# Designing a nanobody against a GatB/YqeY domain protein

How can a binder grip a site where charged helices lie beside a proline-containing tail? Charged groups give up water reluctantly unless offered a partner, while proline presents a nonpolar ring and no backbone hydrogen to donate. This was the problem posed by a GatB/YqeY domain-containing protein from the unclassified Parcubacteria group.

Target sequence: MNLKETINQDLKDALRNKEELKVSVFRMLLSALANKEIELMKKTQGLSEEEAGQVLKKEIKNRKKSIEAFQQGGREDLVQKEEKEKEILEKYLPPE

Starting nanobody: EVQLVESGGGLVQAGGSLRLSCVASGITSGLVAMAWYRQPPGNERDWVATIAFWEIKYADSVKGRFTVSRDNAKNTLYLQMNSLEPEDTATYYCWDNYNRIWGQGTLVTVSS

Predicted complex (target, then binder):
Amino acid sequence: MNLKETINQDLKDALRNKEELKVSVFRMLLSALANKEIELMKKTQGLSEEEAGQVLKKEIKNRKKSIEAFQQGGREDLVQKEEKEKEILEKYLPPE
Amino acid sequence: EVQLVESGGGLVQAGGSLRLSCVASGITSGLVAMAWYRQPPGNERDWVATIAFWEIKYADSVKGRFTVSRDNAKNTLYLQMNSLEPEDTATYYCWDNYNRIWGQGTLVTVSS
């Protein structure tokens, strides 16, 4: 199974278990993958695993930037939400 | 519930070979992002090798001697260890980054 297939399976499980934050994160990631497929004109063949991995890394980086911004603004409630979203995505990265 | 069980450790002479196995049970999404670590006696766990969707990586100390692989049909992660040295003596653990769990470990002792 590739990354996209794994996310689709995990989305099904999240829907079954009513895990709303996971559902939101997985739908956002699938949308980001689909947008990259359109950008690279790969709707038929799909992204390579390296291309999909770069989309995932970008989404994690975006959450790191949002955390910094919310910390500067004193919005700890939003920091905690972004941290949980980042952690969900990080599970798909290779271990350090 | 997910469990990892390592096996294949033992006593081996320097220059010898071993193959470690890590069998995952209770998984639904297959082997996603896995790693091998080792803990030498009296020391901390050190990273050895990683296998994921888009990369396989090795610590410099084992590169060229160790090979990580997986068998999706058996939900099994392997570590082939060749040209073993006494410094490779450690308890070897598999790590499942997706499920955030460790195995129990398997002891490898390399005698000179």
């Amino acid at each position: 199974m590739n990354l996209k297939e794994t996310i689709n399976q995990d989305l099904k499980d999240a829907l079954r278990n009513k895990e709303e934050l996971k559902v939101s994160v997985f739908r956002m990631l699938l949308s980001a993958l689909a947008n990259k497929e359109i950008e690279l004109m790969k709707k038929t063949q799909g992204l390579s695993e390296e291309e999909a991995g770069q989309v995932l890394k970008k989404e994690i980086k975006n959450r790191k930037k949002s955390i910094e911004a919310f910390q500067q603004g004193g919005r700890e409630d939003l920091v905690q939400k972004e941290e949980k979203e980042k952690e969900i995505l990080e599970k798909y990265l290779p271990p350090e | 519930e997910v469990q990892l069980v390592e096996s294949g450790g033992g006593l081996v002479q320097a220059g010898g070979s071993l193959r470690l196995s890590c069998v995952a049970s209770g998984i639904t999404s297959g082997l996603v992002a896995m790693a091998w670590y080792r803990q030498p006696p009296g020391n901390e766990r050190d990273w050895v090798a990683t296998i994921a969707f888009w990369e396989i990586k090795y610590a410099d100390s084992v590169k060229g001697r160790f090979t990580v692989s997986r068998d999706n049909a058996k939900n099994t992660l392997y570590l082939q260890m060749n040209s073993l040295e006494p410094e490779d003596t450690a308890t070897y653990y598999c790590w499942d980054n997706y499920n955030r769990i460790w195995g129990q470990g398997t002891l490898v002792t390399v005698s000179s």

All structures and outcomes here were computed, and none was checked by experiment. Residues are numbered sequentially along each chain, without an antibody numbering scheme. Every change was made in the binder, on the best design so far, called the template.

1. S29D in CDR1 and Y98L in CDR3 together came out behind in the prediction. Both original side chains had hydrogen-bonded to target D10, and Y98 had also rested against target Y92. The variant could not be placed reliably. An acid near D10 and the lost tyrosine hydroxyl were both plausible causes.

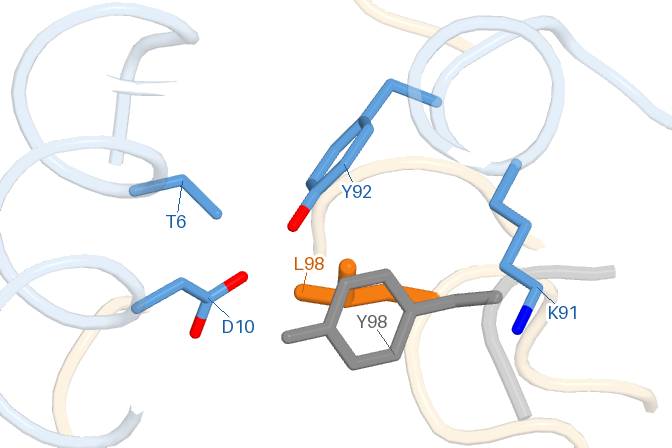
Y98L near target D10 and Y92, with the old side chain gray, the new one orange and target residues blue. The close-ups each come from a single predicted structure, whose polar contacts are dashed; the text follows the consensus of the predictions, so the two can differ.

2. Pairing S29T with A52V in CDR2 was predicted to weaken binding. Binder A52 had sat against target P94, where a branched valine might have been crowded. With no dependable model of the complex, neither change could be singled out.

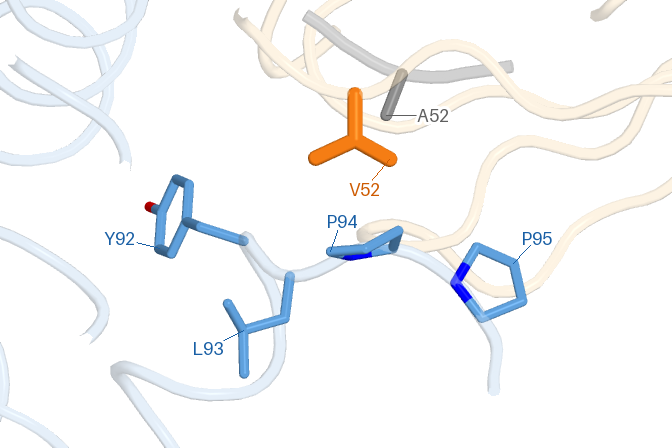
A52V beside target L93, P94 and P95.

3. S29T with W54F in CDR2 was predicted to stabilize the complex, and the pair entered the template. T29 only grazed target D10, losing serine's hydrogen bond. The smaller ring of F54 kept target E49, G53, L56 and P94 but left K57 and L93. Binder E55 gained a salt bridge to target K57, and binder T50 a hydrogen bond to the target's P95 backbone. Phenylalanine may have let the loop settle better, though it was not tested alone.

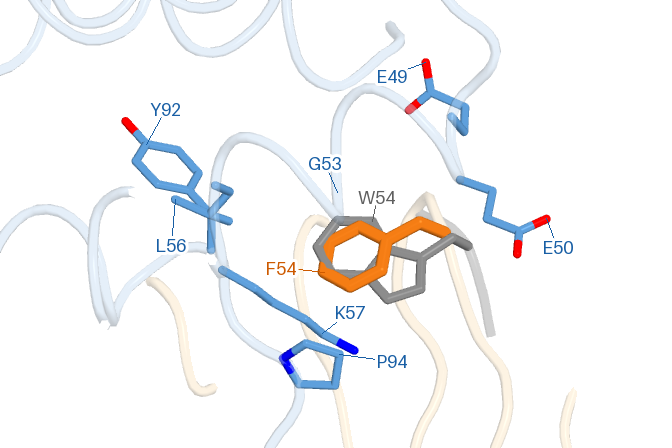
W54F among target E49, G53, L56, K57 and P94.

4. The CDR2 changes T50Q and F53T came out ahead in the prediction and were both kept. Q50 hydrogen-bonded to the target backbone at P94 instead of P95. T53 exchanged an aromatic contact with target N2, L3, T6 and E49 for a hydrogen bond to E49. CDR1 gained contacts with target M1, T6 and Y92 while others along the tail disappeared, suggesting a shift of the whole binder.

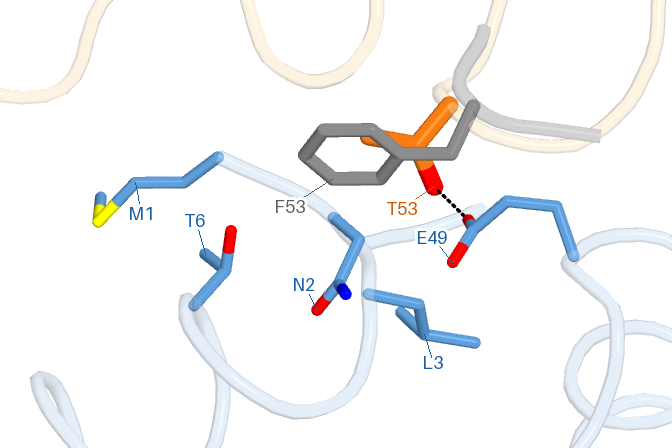
F53T near target N2, L3, T6 and E49.

5. Combining Q50L with Y98H was predicted to destabilize the complex severely. Leucine could not repeat Q50's bond to the target's P94 backbone, and histidine was shorter than the tyrosine that reached target D10. The binder's position became uncertain, leaving their separate effects unknown.

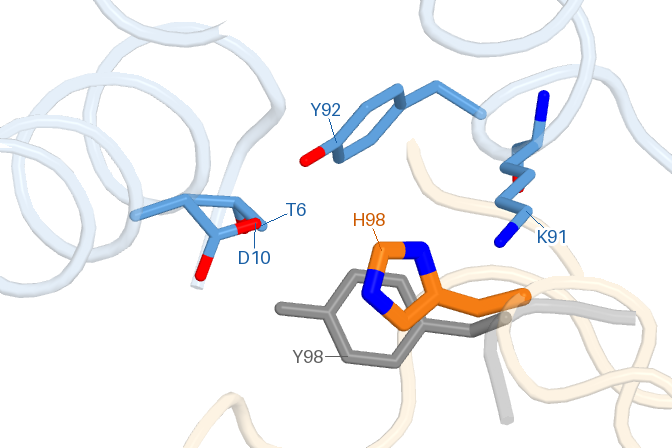
Y98H with target T6, D10, K91 and Y92.

6. T53P with N97T in CDR3 fell far behind in the prediction. T53 had hydrogen-bonded to target E49, and N97 to the target backbone at E90 and K91. No trustworthy arrangement emerged. Proline cannot donate a hydrogen bond and threonine reaches less far than asparagine, so either could have been responsible.

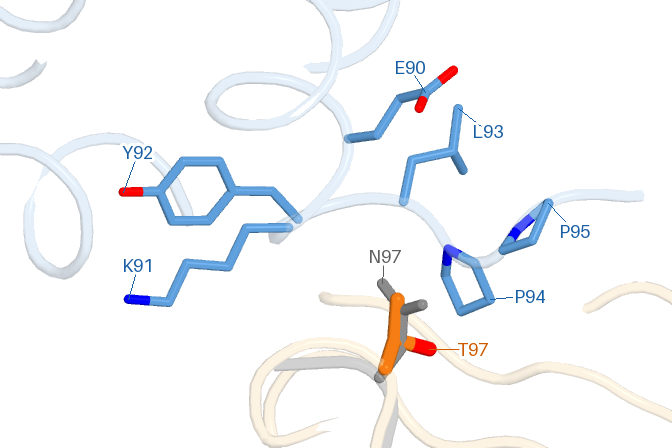
N97T laid onto the template's pose, near target E90, K91 and P94.

7. Predicted binding weakened with V32R in CDR1. Arginine preserved valine's contact with target T6 and added a salt bridge to D10. However, binder T29, T53 and E55 lost contacts with target M1, E49 and L93, respectively. Accommodating the long side chain apparently cost more than the new charge pair returned.

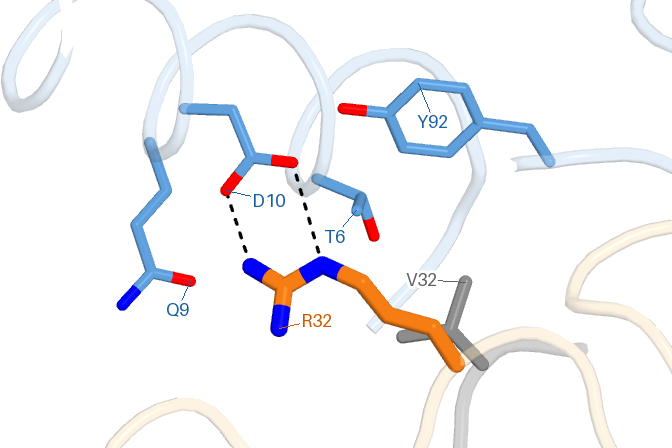
V32R beside target T6 and D10.

8. Y98E was predicted to weaken binding greatly. Tyrosine had lain against target T6, D10, K91 and Y92 while hydrogen-bonding to D10. The variant had no reliable placement, plausibly because glutamate removed the ring and brought negative charge toward an aspartate.

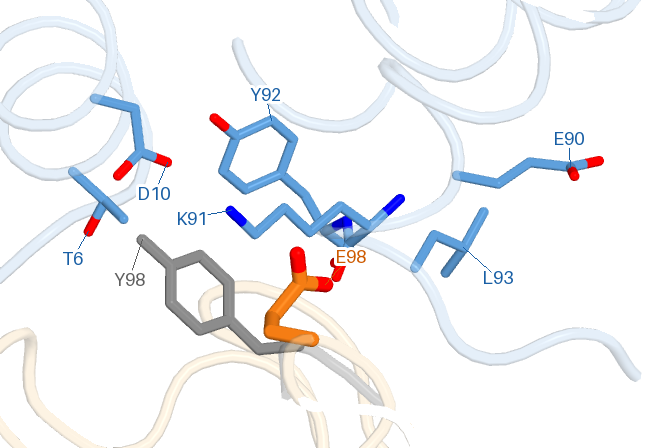
Y98E laid onto the template's pose, near target D10, K91 and Y92.

9. T29R came out ahead in the prediction and joined the template. Threonine had touched only target M1. Arginine kept that contact, lay along Q9, hydrogen-bonded to its backbone and formed salt bridges with D10 and D13. Unlike position 32, this position seemed to let a long cation reach the acidic helix without disturbing other contacts.

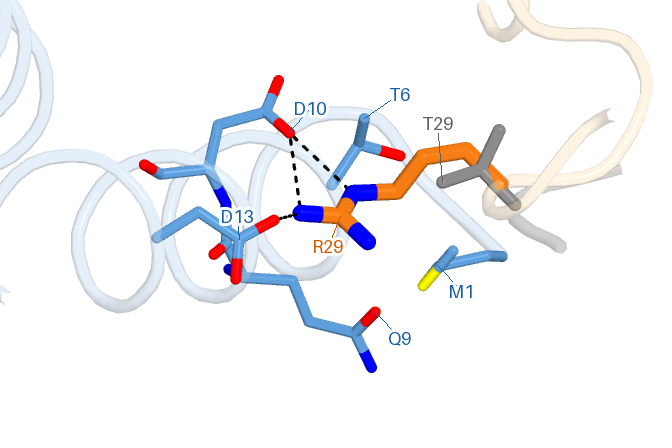
T29R with target M1, Q9, D10 and D13.

10. Q50L, now alone, was predicted to strengthen binding and was carried forward. Leucine gave up the backbone hydrogen bond to target P94 but stayed against that residue. A nonpolar side chain probably suited the proline ring and cost less to remove from water. This cast suspicion on Y98H in round 5, although the template had since changed.

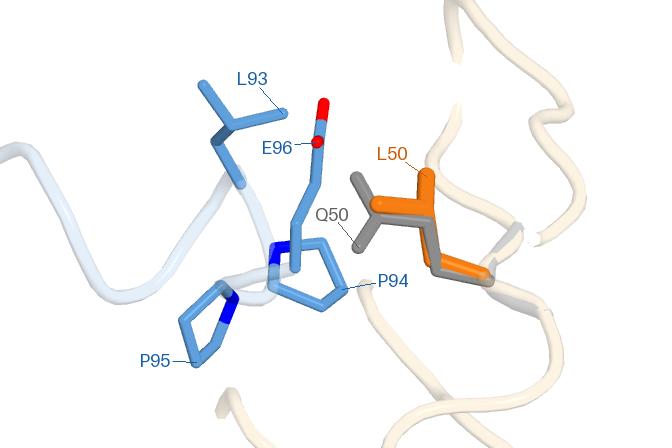
Q50L beside target P94 and P95.

11. R29N together with L50N landed far behind in the prediction. N29 hydrogen-bonded to target D10 but lost the salt bridges and the hold on Q9. N50 still touched target P94 and gained a bond to the P95 backbone. The new hydrogen bonds seemed poor substitutes for charge pairing and nonpolar contact, though the loss could not be apportioned.

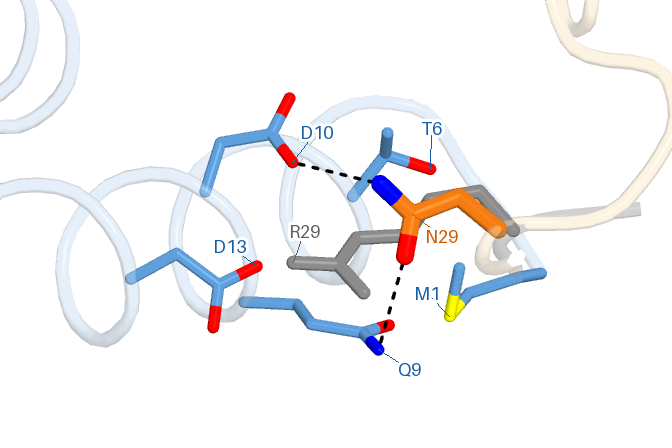
R29N near target Q9, D10 and D13.

12. Y98R was predicted to destabilize the complex sharply. Arginine might in principle have paired with target D10, but no credible complex was obtained. Positive charge apparently could not replace tyrosine's combination of a hydroxyl for D10 and a ring against target Y92.

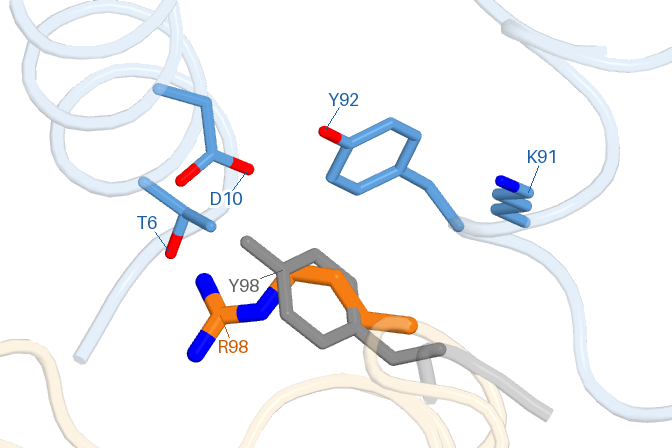
Y98R with target T6, D10, K91 and Y92.

13. On its own, Y98H came out behind in the prediction. Histidine touched target K91 and Y92 but lost D10, and binder R100 lost its bond to the target's E87 backbone. Binder V32 picked up contact with target Y92. The smaller ring seemed to preserve some packing while lacking tyrosine's reach.

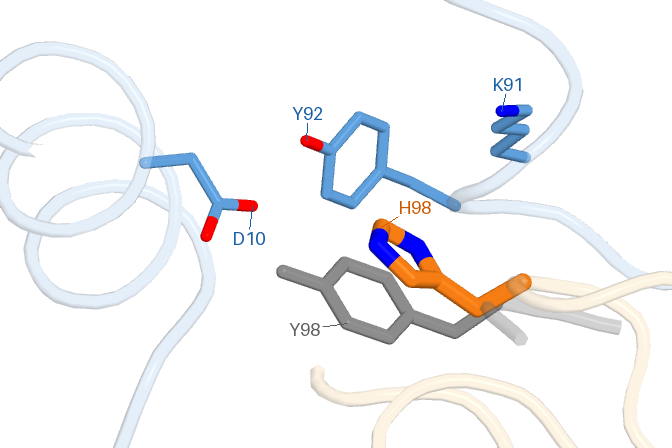
Y98H near target D10, K91 and Y92.

14. With V32G and the CDR2 change E55D, predicted binding was much weaker. Glycine removed the side chain touching target T6, and aspartate shortened the one that formed a salt bridge with target K57. Either could have mattered, and the modelled arrangement was too uncertain to say which.

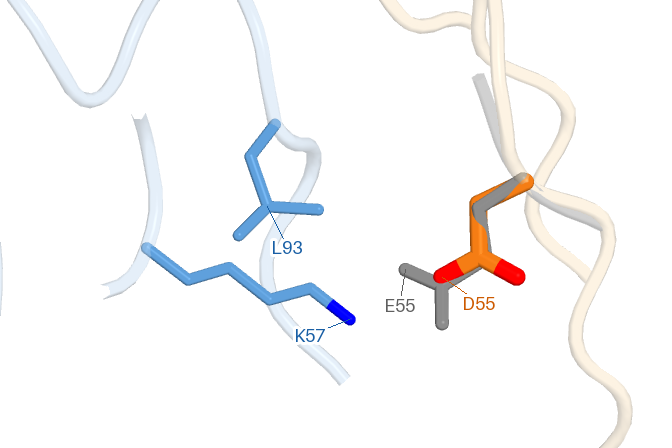
E55D laid onto the template's pose, near target K57 and L93.

15. W95L, at the base of CDR3, was predicted to stabilize the complex and became part of the template. Both tryptophan and leucine made only glancing contact with target P95, so the contacts did not explain the gain.

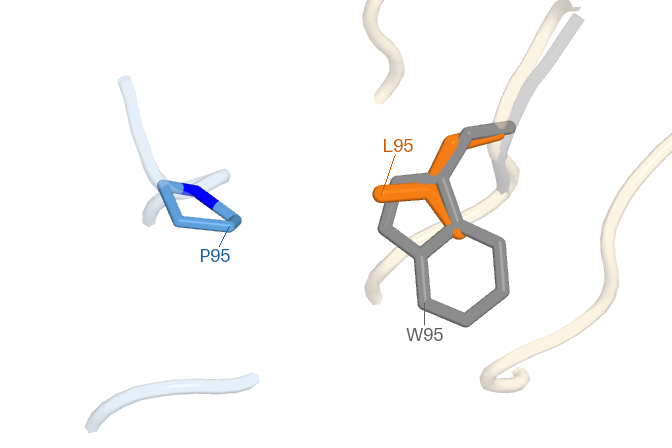
W95L beside target P95.

16. F54L put the design far behind in the prediction. Phenylalanine had occupied a patch formed by target L3, E49, G53, L56 and L93, and the variant could not be positioned with confidence. Leucine is also hydrophobic, so the ring's size and flat shape probably mattered.

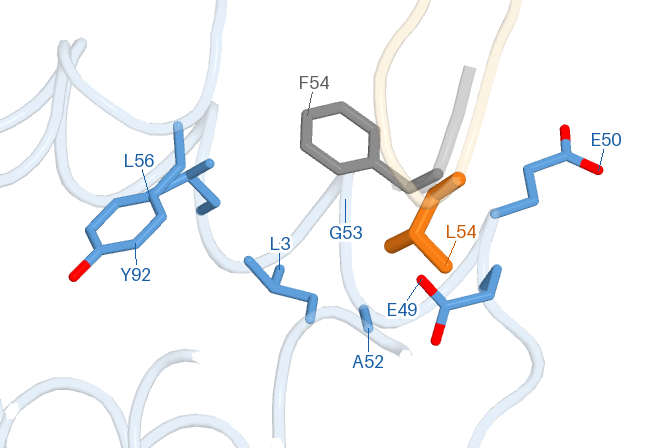
F54L laid onto the template's pose, among target L3, E49, G53 and L56.

17. N97K was predicted to weaken binding drastically. Asparagine had hydrogen-bonded to the target backbone at E90, K91 and L93 while touching P94. The variant's placement was unreliable. Lysine, long and flexible, presumably could not reproduce the geometry of that compact amide.

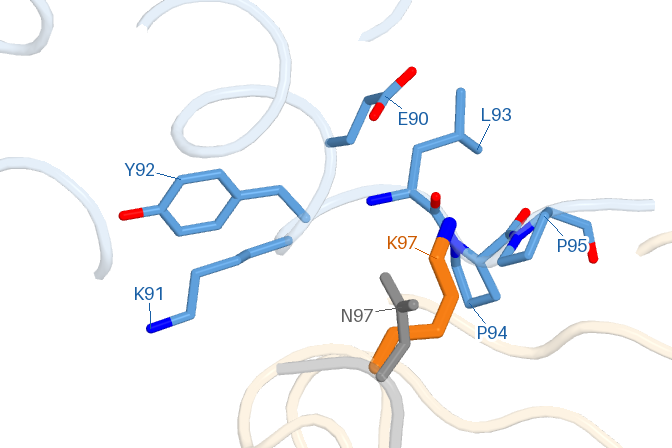
N97K laid onto the template's pose, near target E90, K91, L93 and P94.

The best design was the template from round 15, carrying S29R, T50L, F53T, W54F and W95L relative to the start. It came out far ahead of the starting nanobody in the prediction, with a confidently modelled interface.

Final sequence: EVQLVESGGGLVQAGGSLRLSCVASGITRGLVAMAWYRQPPGNERDWVALIATFEIKYADSVKGRFTVSRDNAKNTLYLQMNSLEPEDTATYYCLDNYNRIWGQGTLVTVSS

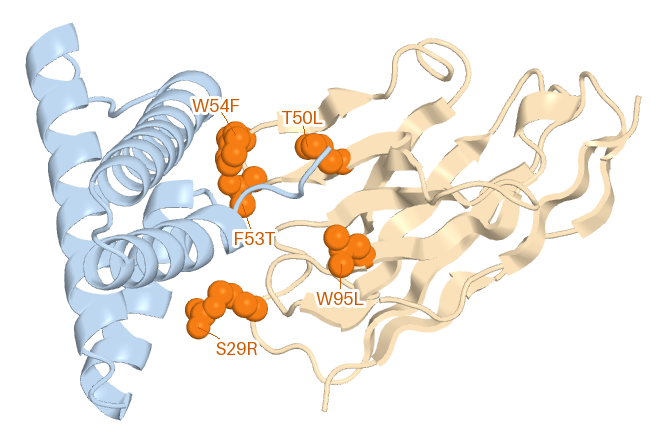
The final complex, with the target pale blue, the binder pale orange and side chains that differ from the start as orange spheres.

On the target's first helix, the predictions favored arginine at binder position 29 to pair with D10 and D13, a compact valine at 32 against T6, and tyrosine at 98 to link D10 with Y92. They favored phenylalanine at binder 54 for the patch around target G53 and L56, and leucine at 50 against target P94. Asparagine at binder 97 suited the target backbone from E90 to L93.

Threonine at binder 53, bonded to target E49, and glutamate at 55, paired with target K57, were supported only by combined changes. Leucine at binder 95 was favored for unclear reasons. Binder Y37, W47 and K57 contacted the target's P95 and E96 but were never varied.

The predictions argued against replacing the binder's aromatic rings at 54 and 98 with aliphatic or charged side chains, respectively, and against putting a long cation at 32 or 97. They favored positive charge where it reached the target's acids without displacing other contacts, and close nonpolar fit beside P94 over an extra hydrogen bond.